Student: What is the starting design, and how does it sit on its target?

The target is a nuclear transport factor 2 family protein from Tenacibaculum: MIKIFNLVFLTLFYSNIQSQNTVEEEKIKQTLSTFFNGLHQGDSTLIASVMHPTIKIQTTYTNTEGKSILKTDTKKQLLINIANKRESDTYFEKLHSYTIHVDNNLASVWTPYTFYYNNKKSHCGANTFQLFKTDGTWKIIYIADSRRKNNCTD

The binder is a 93-residue minibinder: GVTAVEVVFALLHFFYPEFEIGLAEVDGKPRFVFEPPEDLDEEDREELRRLIDELQDIAERLDALDPDDPDAPAVRQELYAAVDEVQELYDSV

Folding the sequences together gives this model.
Amino acid sequence: MIKIFNLVFLTLFYSNIQSQNTVEEEKIKQTLSTFFNGLHQGDSTLIASVMHPTIKIQTTYTNTEGKSILKTDTKKQLLINIANKRESDTYFEKLHSYTIHVDNNLASVWTPYTFYYNNKKSHCGANTFQLFKTDGTWKIIYIADSRRKNNCTD
Amino acid sequence: GVTAVEVVFALLHFFYPEFEIGLAEVDGKPRFVFEPPEDLDEEDREELRRLIDELQDIAERLDALDPDDPDAPAVRQELYAAVDEVQELYDSV
Repeated sequence: MIKIFNLVFLTLFYSNIQSQNTVEEEKIKQTLSTFFNGLHQGDSTLIASVMHPTIKIQTTYTNTEGKSILKTDTKKQLLINIANKRESDTYFEKLHSYTIHVDNNLASVWTPYTFYYNNKKSHCGANTFQLFKTDGTWKIIYIADSRRKNNCTD
Repeated sequence: GVTAVEVVFALLHFFYPEFEIGLAEVDGKPRFVFEPPEDLDEEDREELRRLIDELQDIAERLDALDPDDPDAPAVRQELYAAVDEVQELYDSV
């Protein structure tokens, strides 16, 4: 009786810990889903709703001279672009996978991607997202992507 | 307030970073500034200059119109067509 009770208690405790980690990962995926839905739909209010006010946005690429460039975008520039998407345009960022790490109120997500503009491959690379949880809600505090036009997967 | 010049700049900056197009104030007005990439052949460099000059002109014309001006839709269509030409050049290079 006591040994069976202790085993059941340990399995219930372990299951609860795993449920919390899964819950946080699902919340993080929901934050990213909202970000990409906003991007795809041209809904700048939706995208902004998951961005922390202090967000930093960067892109890396190789320029024509073969130098590595780190470009910094502003939140304003990104939101202007999204808000002015034509209804006839299609934006679609295909994520090939998610790699999620969570520690308390900090998370990182790595997402290899291919971006399609009007159903044609435009560029590809990977995104890195850094997220911060406050008041039960995950907000994006940093985005960077690598960007290239060649060797893109479908 | 967001101007058409700002909209076009945000688009160029986001979708075509390899063209390294900037925005600067020249004679009190925002203007696109850039040097076409050196690895483009001369024909493509000339085409890029022409397209960016065209975008500048169309965006300024749109900014000079009242939002309800009956000519505004046609000027927006010119702007969209010029953006499509930039995309075609980008895909070809």

Tutor: Its first helix lies against the target helix bearing K76, Q77, I80, N81 and N84. Binder loops reach target Y61, T64 and R147, while the third helix meets target R86, Y117 and K149. All structures and binding effects here are model predictions, so experiments might show otherwise. We compare each mutant with the reference, the best design so far.

Student: What about E to V at position 6, F to H at 14 and D to N at 39?

Tutor: Binder E6 forms a salt bridge with target K76, F14 rests against target L78 and N81, and D39 touches target T64. The mutant ranks far worse and cannot be placed reliably. Losing a charge pair or a hydrophobic ring could matter, but the swaps aren't separable.

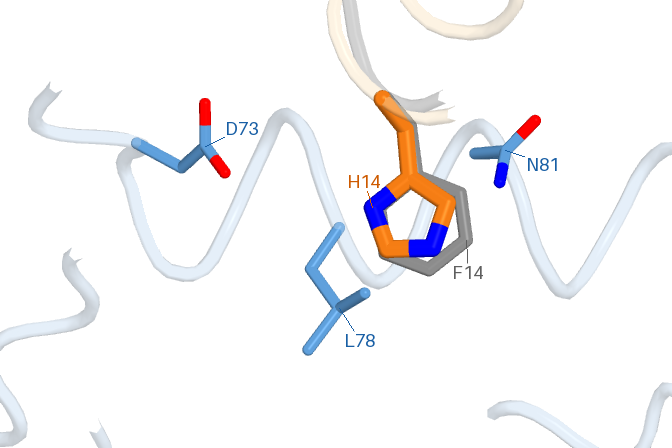
F to H at position 14 near target D73, L78 and N81, with the old side chain gray, the new orange and target residues blue. Each close-up shows one of several predicted models, with close polar atoms joined by dashes; some don't hold up in repeat predictions, and the text doesn't count them.

Student: And A to L at position 10, H to T at 13 and Y to Q at 90?

Tutor: A10 nestles against target Q77, I80 and N81. H13 hydrogen-bonds to target K71 and D73, and Y90 to target R147 and K149. This is a poorer predicted binder. L10 loses N81, T13 only grazes K71, and Q90 hardly reaches K149. The missing hydrogen bonds may outweigh contacts gained elsewhere.

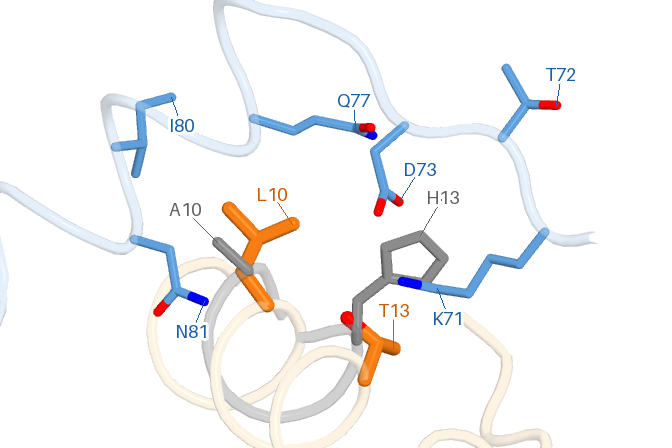
A to L at position 10 and H to T at 13, near target K71, D73, Q77, I80 and N81.

Student: What does E to Y at position 20 do?

Tutor: E20, in a loop, only brushes target Y61, N63 and I69. The modelled interface deteriorates sharply, leaving no dependable placement. Perhaps this spot needs glutamate's charge or slender reach.

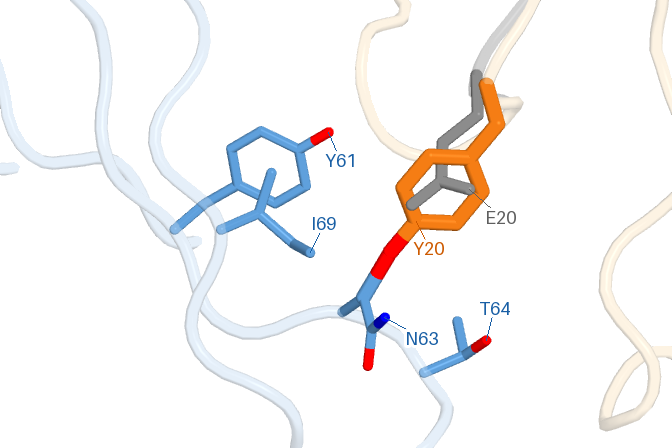
E to Y at position 20, beside target Y61, N63, T64 and I69.

Student: How about F to R at position 14 with Q to M at 87?

Tutor: F14 lies against target L78 and N81, and Q87 against target Y117. The pair ranks far worse, with the binder's position uncertain. A charge may sit badly beside leucine, though either swap could contribute.

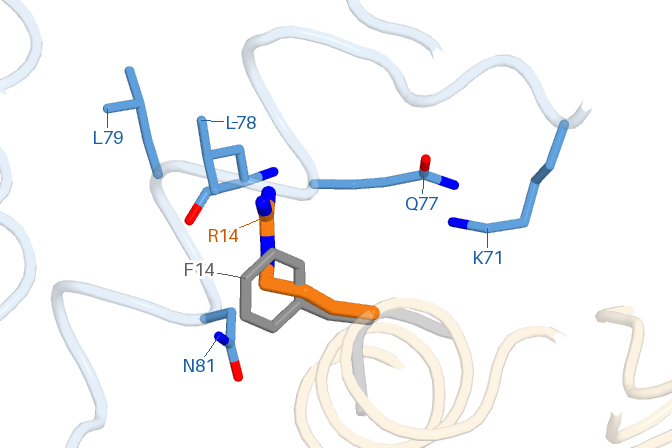
F to R at position 14, overlaid on the earlier pose near target Q77, L78 and N81.

Student: And E to W at position 20?

Tutor: It replaces the same glutamate that skims target Y61, N63 and I69. The result is a much poorer predicted binder, without a trustworthy pose. Both aromatics suggest that a lightly touching position need not welcome a large ring.

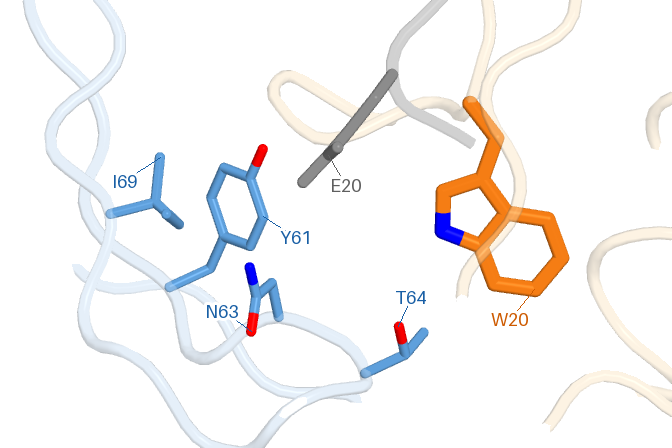
E to W at position 20, overlaid on the earlier pose near target Y61, N63, T64 and I69.

Student: What about E to F at position 18 and D to S at 39?

Tutor: E18 leans on target Y61 and pairs with target R147, while D39 touches target T64. The mutant ranks worse. F18 meets T64 instead, and S39 hydrogen-bonds to it. Giving up an acid beside the target's positive charges may be the cost.

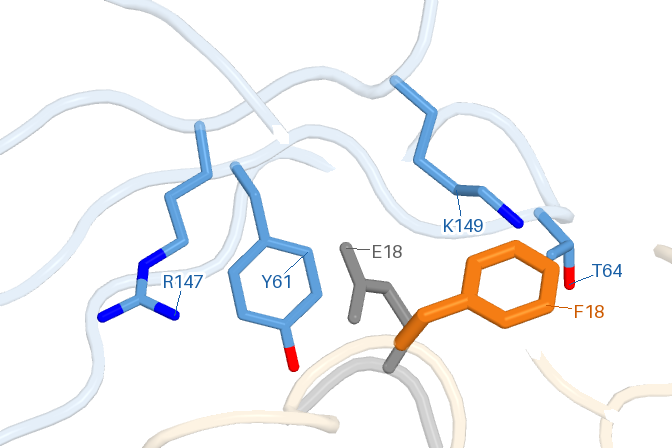
E to F at position 18, among target Y61, T64, R147 and K149.

Student: And D to P at position 39?

Tutor: D39 sits in a loop against target T64. The modelled interface improves greatly, making this the reference. P39 still touches T64. Binder F14 gains target F115 and F15 gains target Y117, although several polar links to target R147 disappear. The serine and asparagine mutants also removed this charge, alongside other swaps, so I suspect proline's stiffening of the loop.

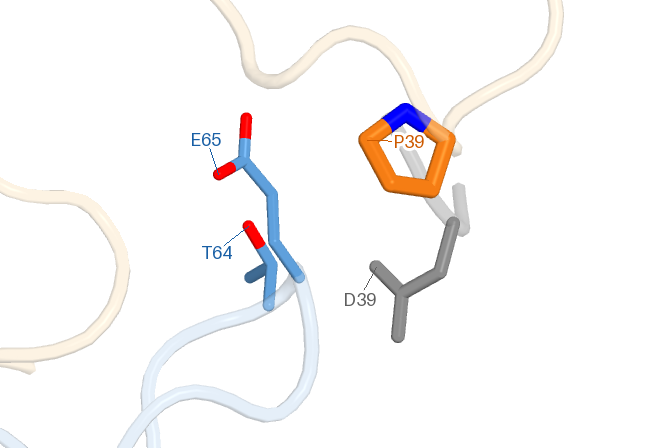
D to P at position 39, beside target T64 and E65.

Student: What happens with D to A at position 53?

Tutor: D53, on the second helix, has no lasting contact with the target. The mutant ranks worse. Alanine makes none either, so contacts don't explain this.

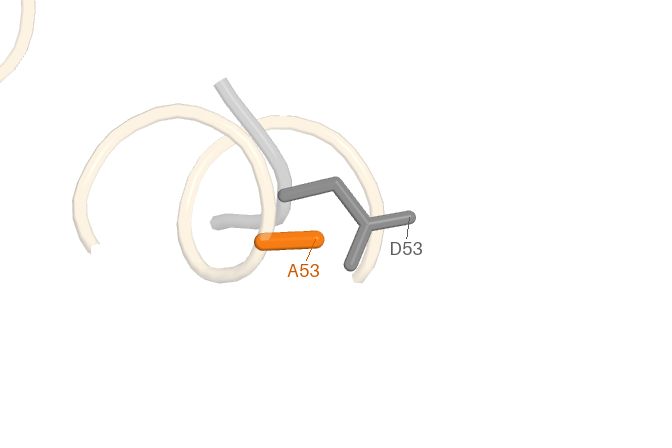
D to A at position 53, with no target residue near enough to draw.

Student: And F to V at position 14?

Tutor: F14 now presses on target L78 and F115, and its backbone hydrogen-bonds to target R147. This predicted binder is far poorer and has no reliable placement. Valine is also hydrophobic, so the ring's size and shape probably matter.

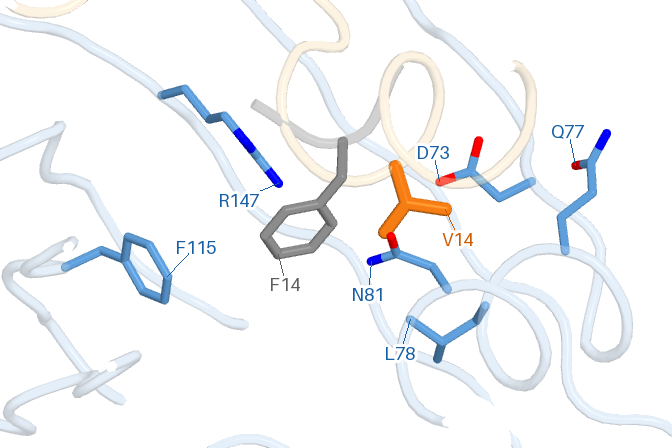
F to V at position 14, near target L78, N81, F115 and R147.

Student: What about V to A at position 2 and D to G at 91?

Tutor: V2 touches target I80, and D91 just reaches target K149. Together they rank far worse. A2 keeps I80, G91 has no lasting contact, and binder E18 loses target Y61. Glycine may loosen the third helix, but that is unconfirmed.

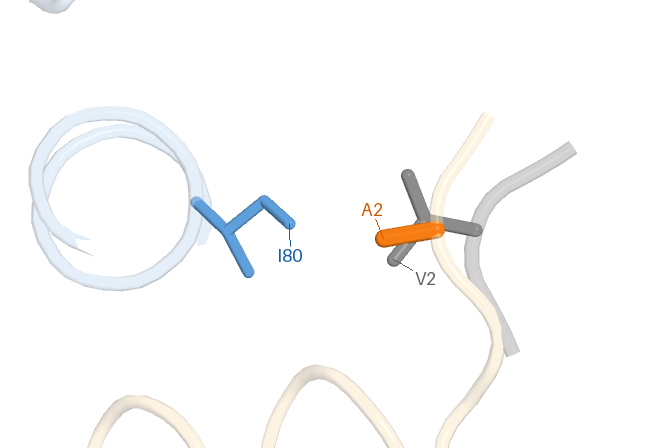
V to A at position 2, beside target I80.

Student: And L to Q at position 11, H to N at 13 and L to K at 89?

Tutor: L11 grazes target N81, Y91 and Y117, H13 hydrogen-bonds to target K71 and D73, and L89 makes no regular contact. This is a better predicted binder, and all three swaps enter the reference. Q11 hydrogen-bonds to Y117, N13 keeps the K71 bond, and K89 stays off the interface. An amide plausibly suits these tyrosine hydroxyls, though the credit cannot be divided.

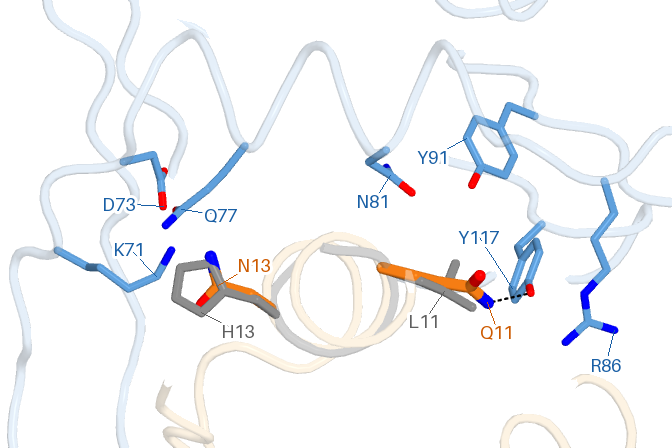
H to N at position 13 and L to Q at 11, near target K71, D73, Y91 and Y117.

Student: How about F to I at position 14 with D to N at 84?

Tutor: F14 contacts target L78, N81, F115 and R147, while D84 forms a salt bridge with target R86. The modelled interface deteriorates badly. I14 loses F115 but keeps the rest, and N84 offers R86 only a hydrogen bond. Either loss could be responsible.

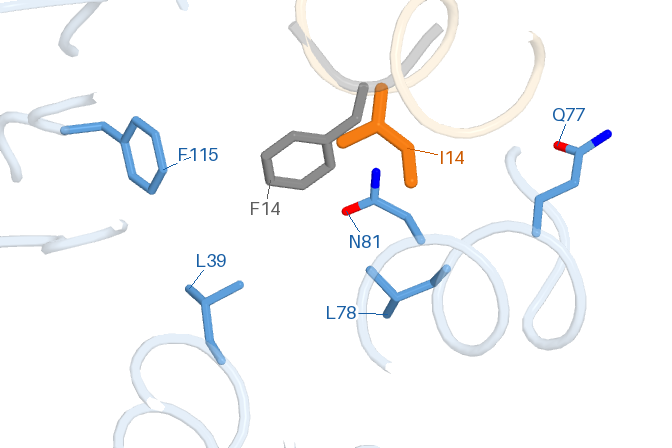
F to I at position 14, near target L78, N81 and F115.

Student: And V to H at position 2 with N to H at 13?

Tutor: V2 rests on target I80, and N13 hydrogen-bonds to target K71. The mutant ranks worse. H2 still meets I80, and H13 bonds to both K71 and target D73. The contacts offer no clear reason, and an added hydrogen bond evidently guarantees nothing.

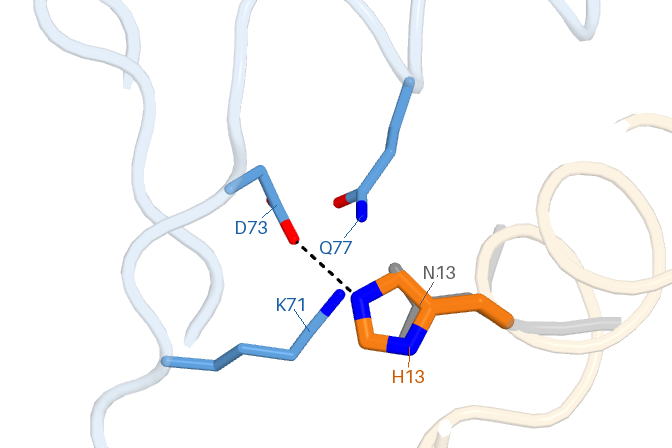
N to H at position 13, near target K71, D73 and Q77.

Student: What about E to N at position 20 and Y to E at 80?

Tutor: E20 now lies against target Y61 and hydrogen-bonds to it. Y80 rests on target R86, with a backbone hydrogen bond. We get a much poorer predicted binder. N20 only skims target K71, while E80 gains a salt bridge with R86 but loses the backbone bond. Asparagine is small, so bulk cannot explain every result at position 20; glutamate itself may be needed.

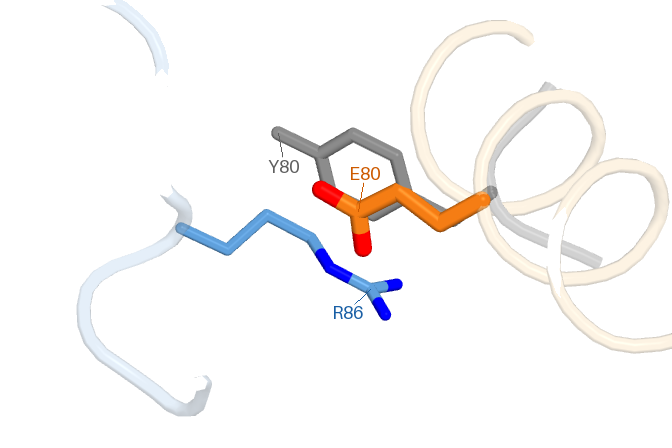
Y to E at position 80, beside target R86.

Student: And F to L at position 15 with V to T at 83?

Tutor: F15 sits against target Y91, F115 and Y117, and V83 lightly touches target R86. The mutant ranks better and becomes the reference. L15 keeps only Y117, and T83 still grazes R86. Binder Q11 switches its hydrogen bonding from Y117 to target D89 and Y91, and N13 gains target D73. The smaller leucine may let its neighbours settle, though neither swap is tested alone.

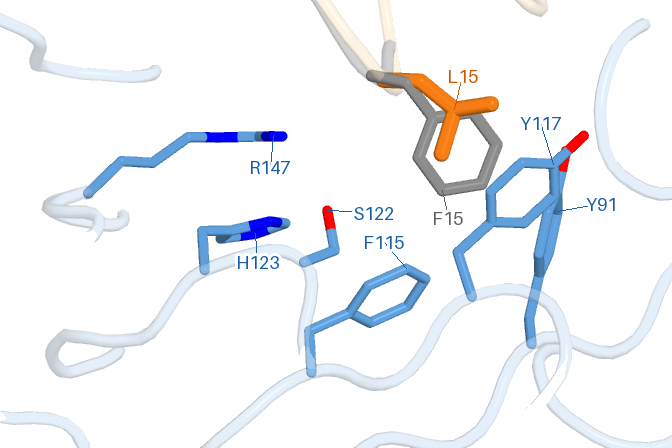
F to L at position 15, near target Y91, F115 and Y117.

Student: What does Q to M at position 87 do?

Tutor: Q87 lies against target Y117 and hydrogen-bonds to it. The mutant ranks about the same, so the reference stays. M87 keeps the packing without the bond, suggesting that the bond is dispensable.

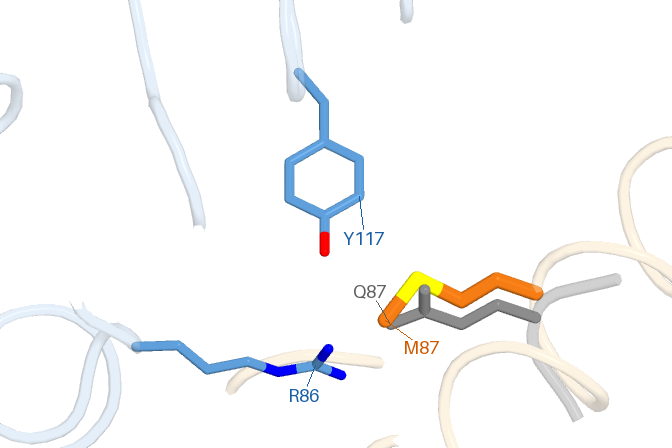
Q to M at position 87, near target R86 and Y117.

Student: Which design is best overall?

Tutor: The one carrying Q11, N13, L15, P39, T83 and K89. It ranks far better than the start, with a confidently predicted interface.

Its sequence is: GVTAVEVVFAQLNFLYPEFEIGLAEVDGKPRFVFEPPEPLDEEDREELRRLIDELQDIAERLDALDPDDPDAPAVRQELYAATDEVQEKYDSV

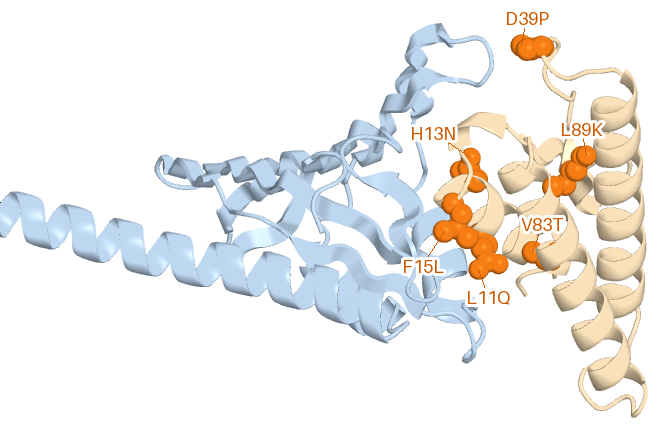
The final complex, with the target pale blue, the binder pale orange and changed side chains as orange spheres.

Student: So what does this target want from a binder?

Tutor: The predictions favor phenylalanine at binder position 14, against target N81, Y91 and F115, glutamate at 20 for target Y61 and N63, and proline in the loop at 39. Single swaps support each of these.

With less certainty, they favor amides at 11, for target D89 and Y91, and at 13, for target K71 and D73, plus leucine at 15 against target Y117 and a small residue at 10. Acids at 6, 18 and 84 pair with target K76, K149 and R86, while tyrosine at 80 also rests on R86. Position 87 accepts glutamine or methionine.

They disfavor shrinking the side chain at 14, large rings at 20 and, tentatively, glycine in the third helix. Nor should a position off the interface be assumed free to change, as D53 shows.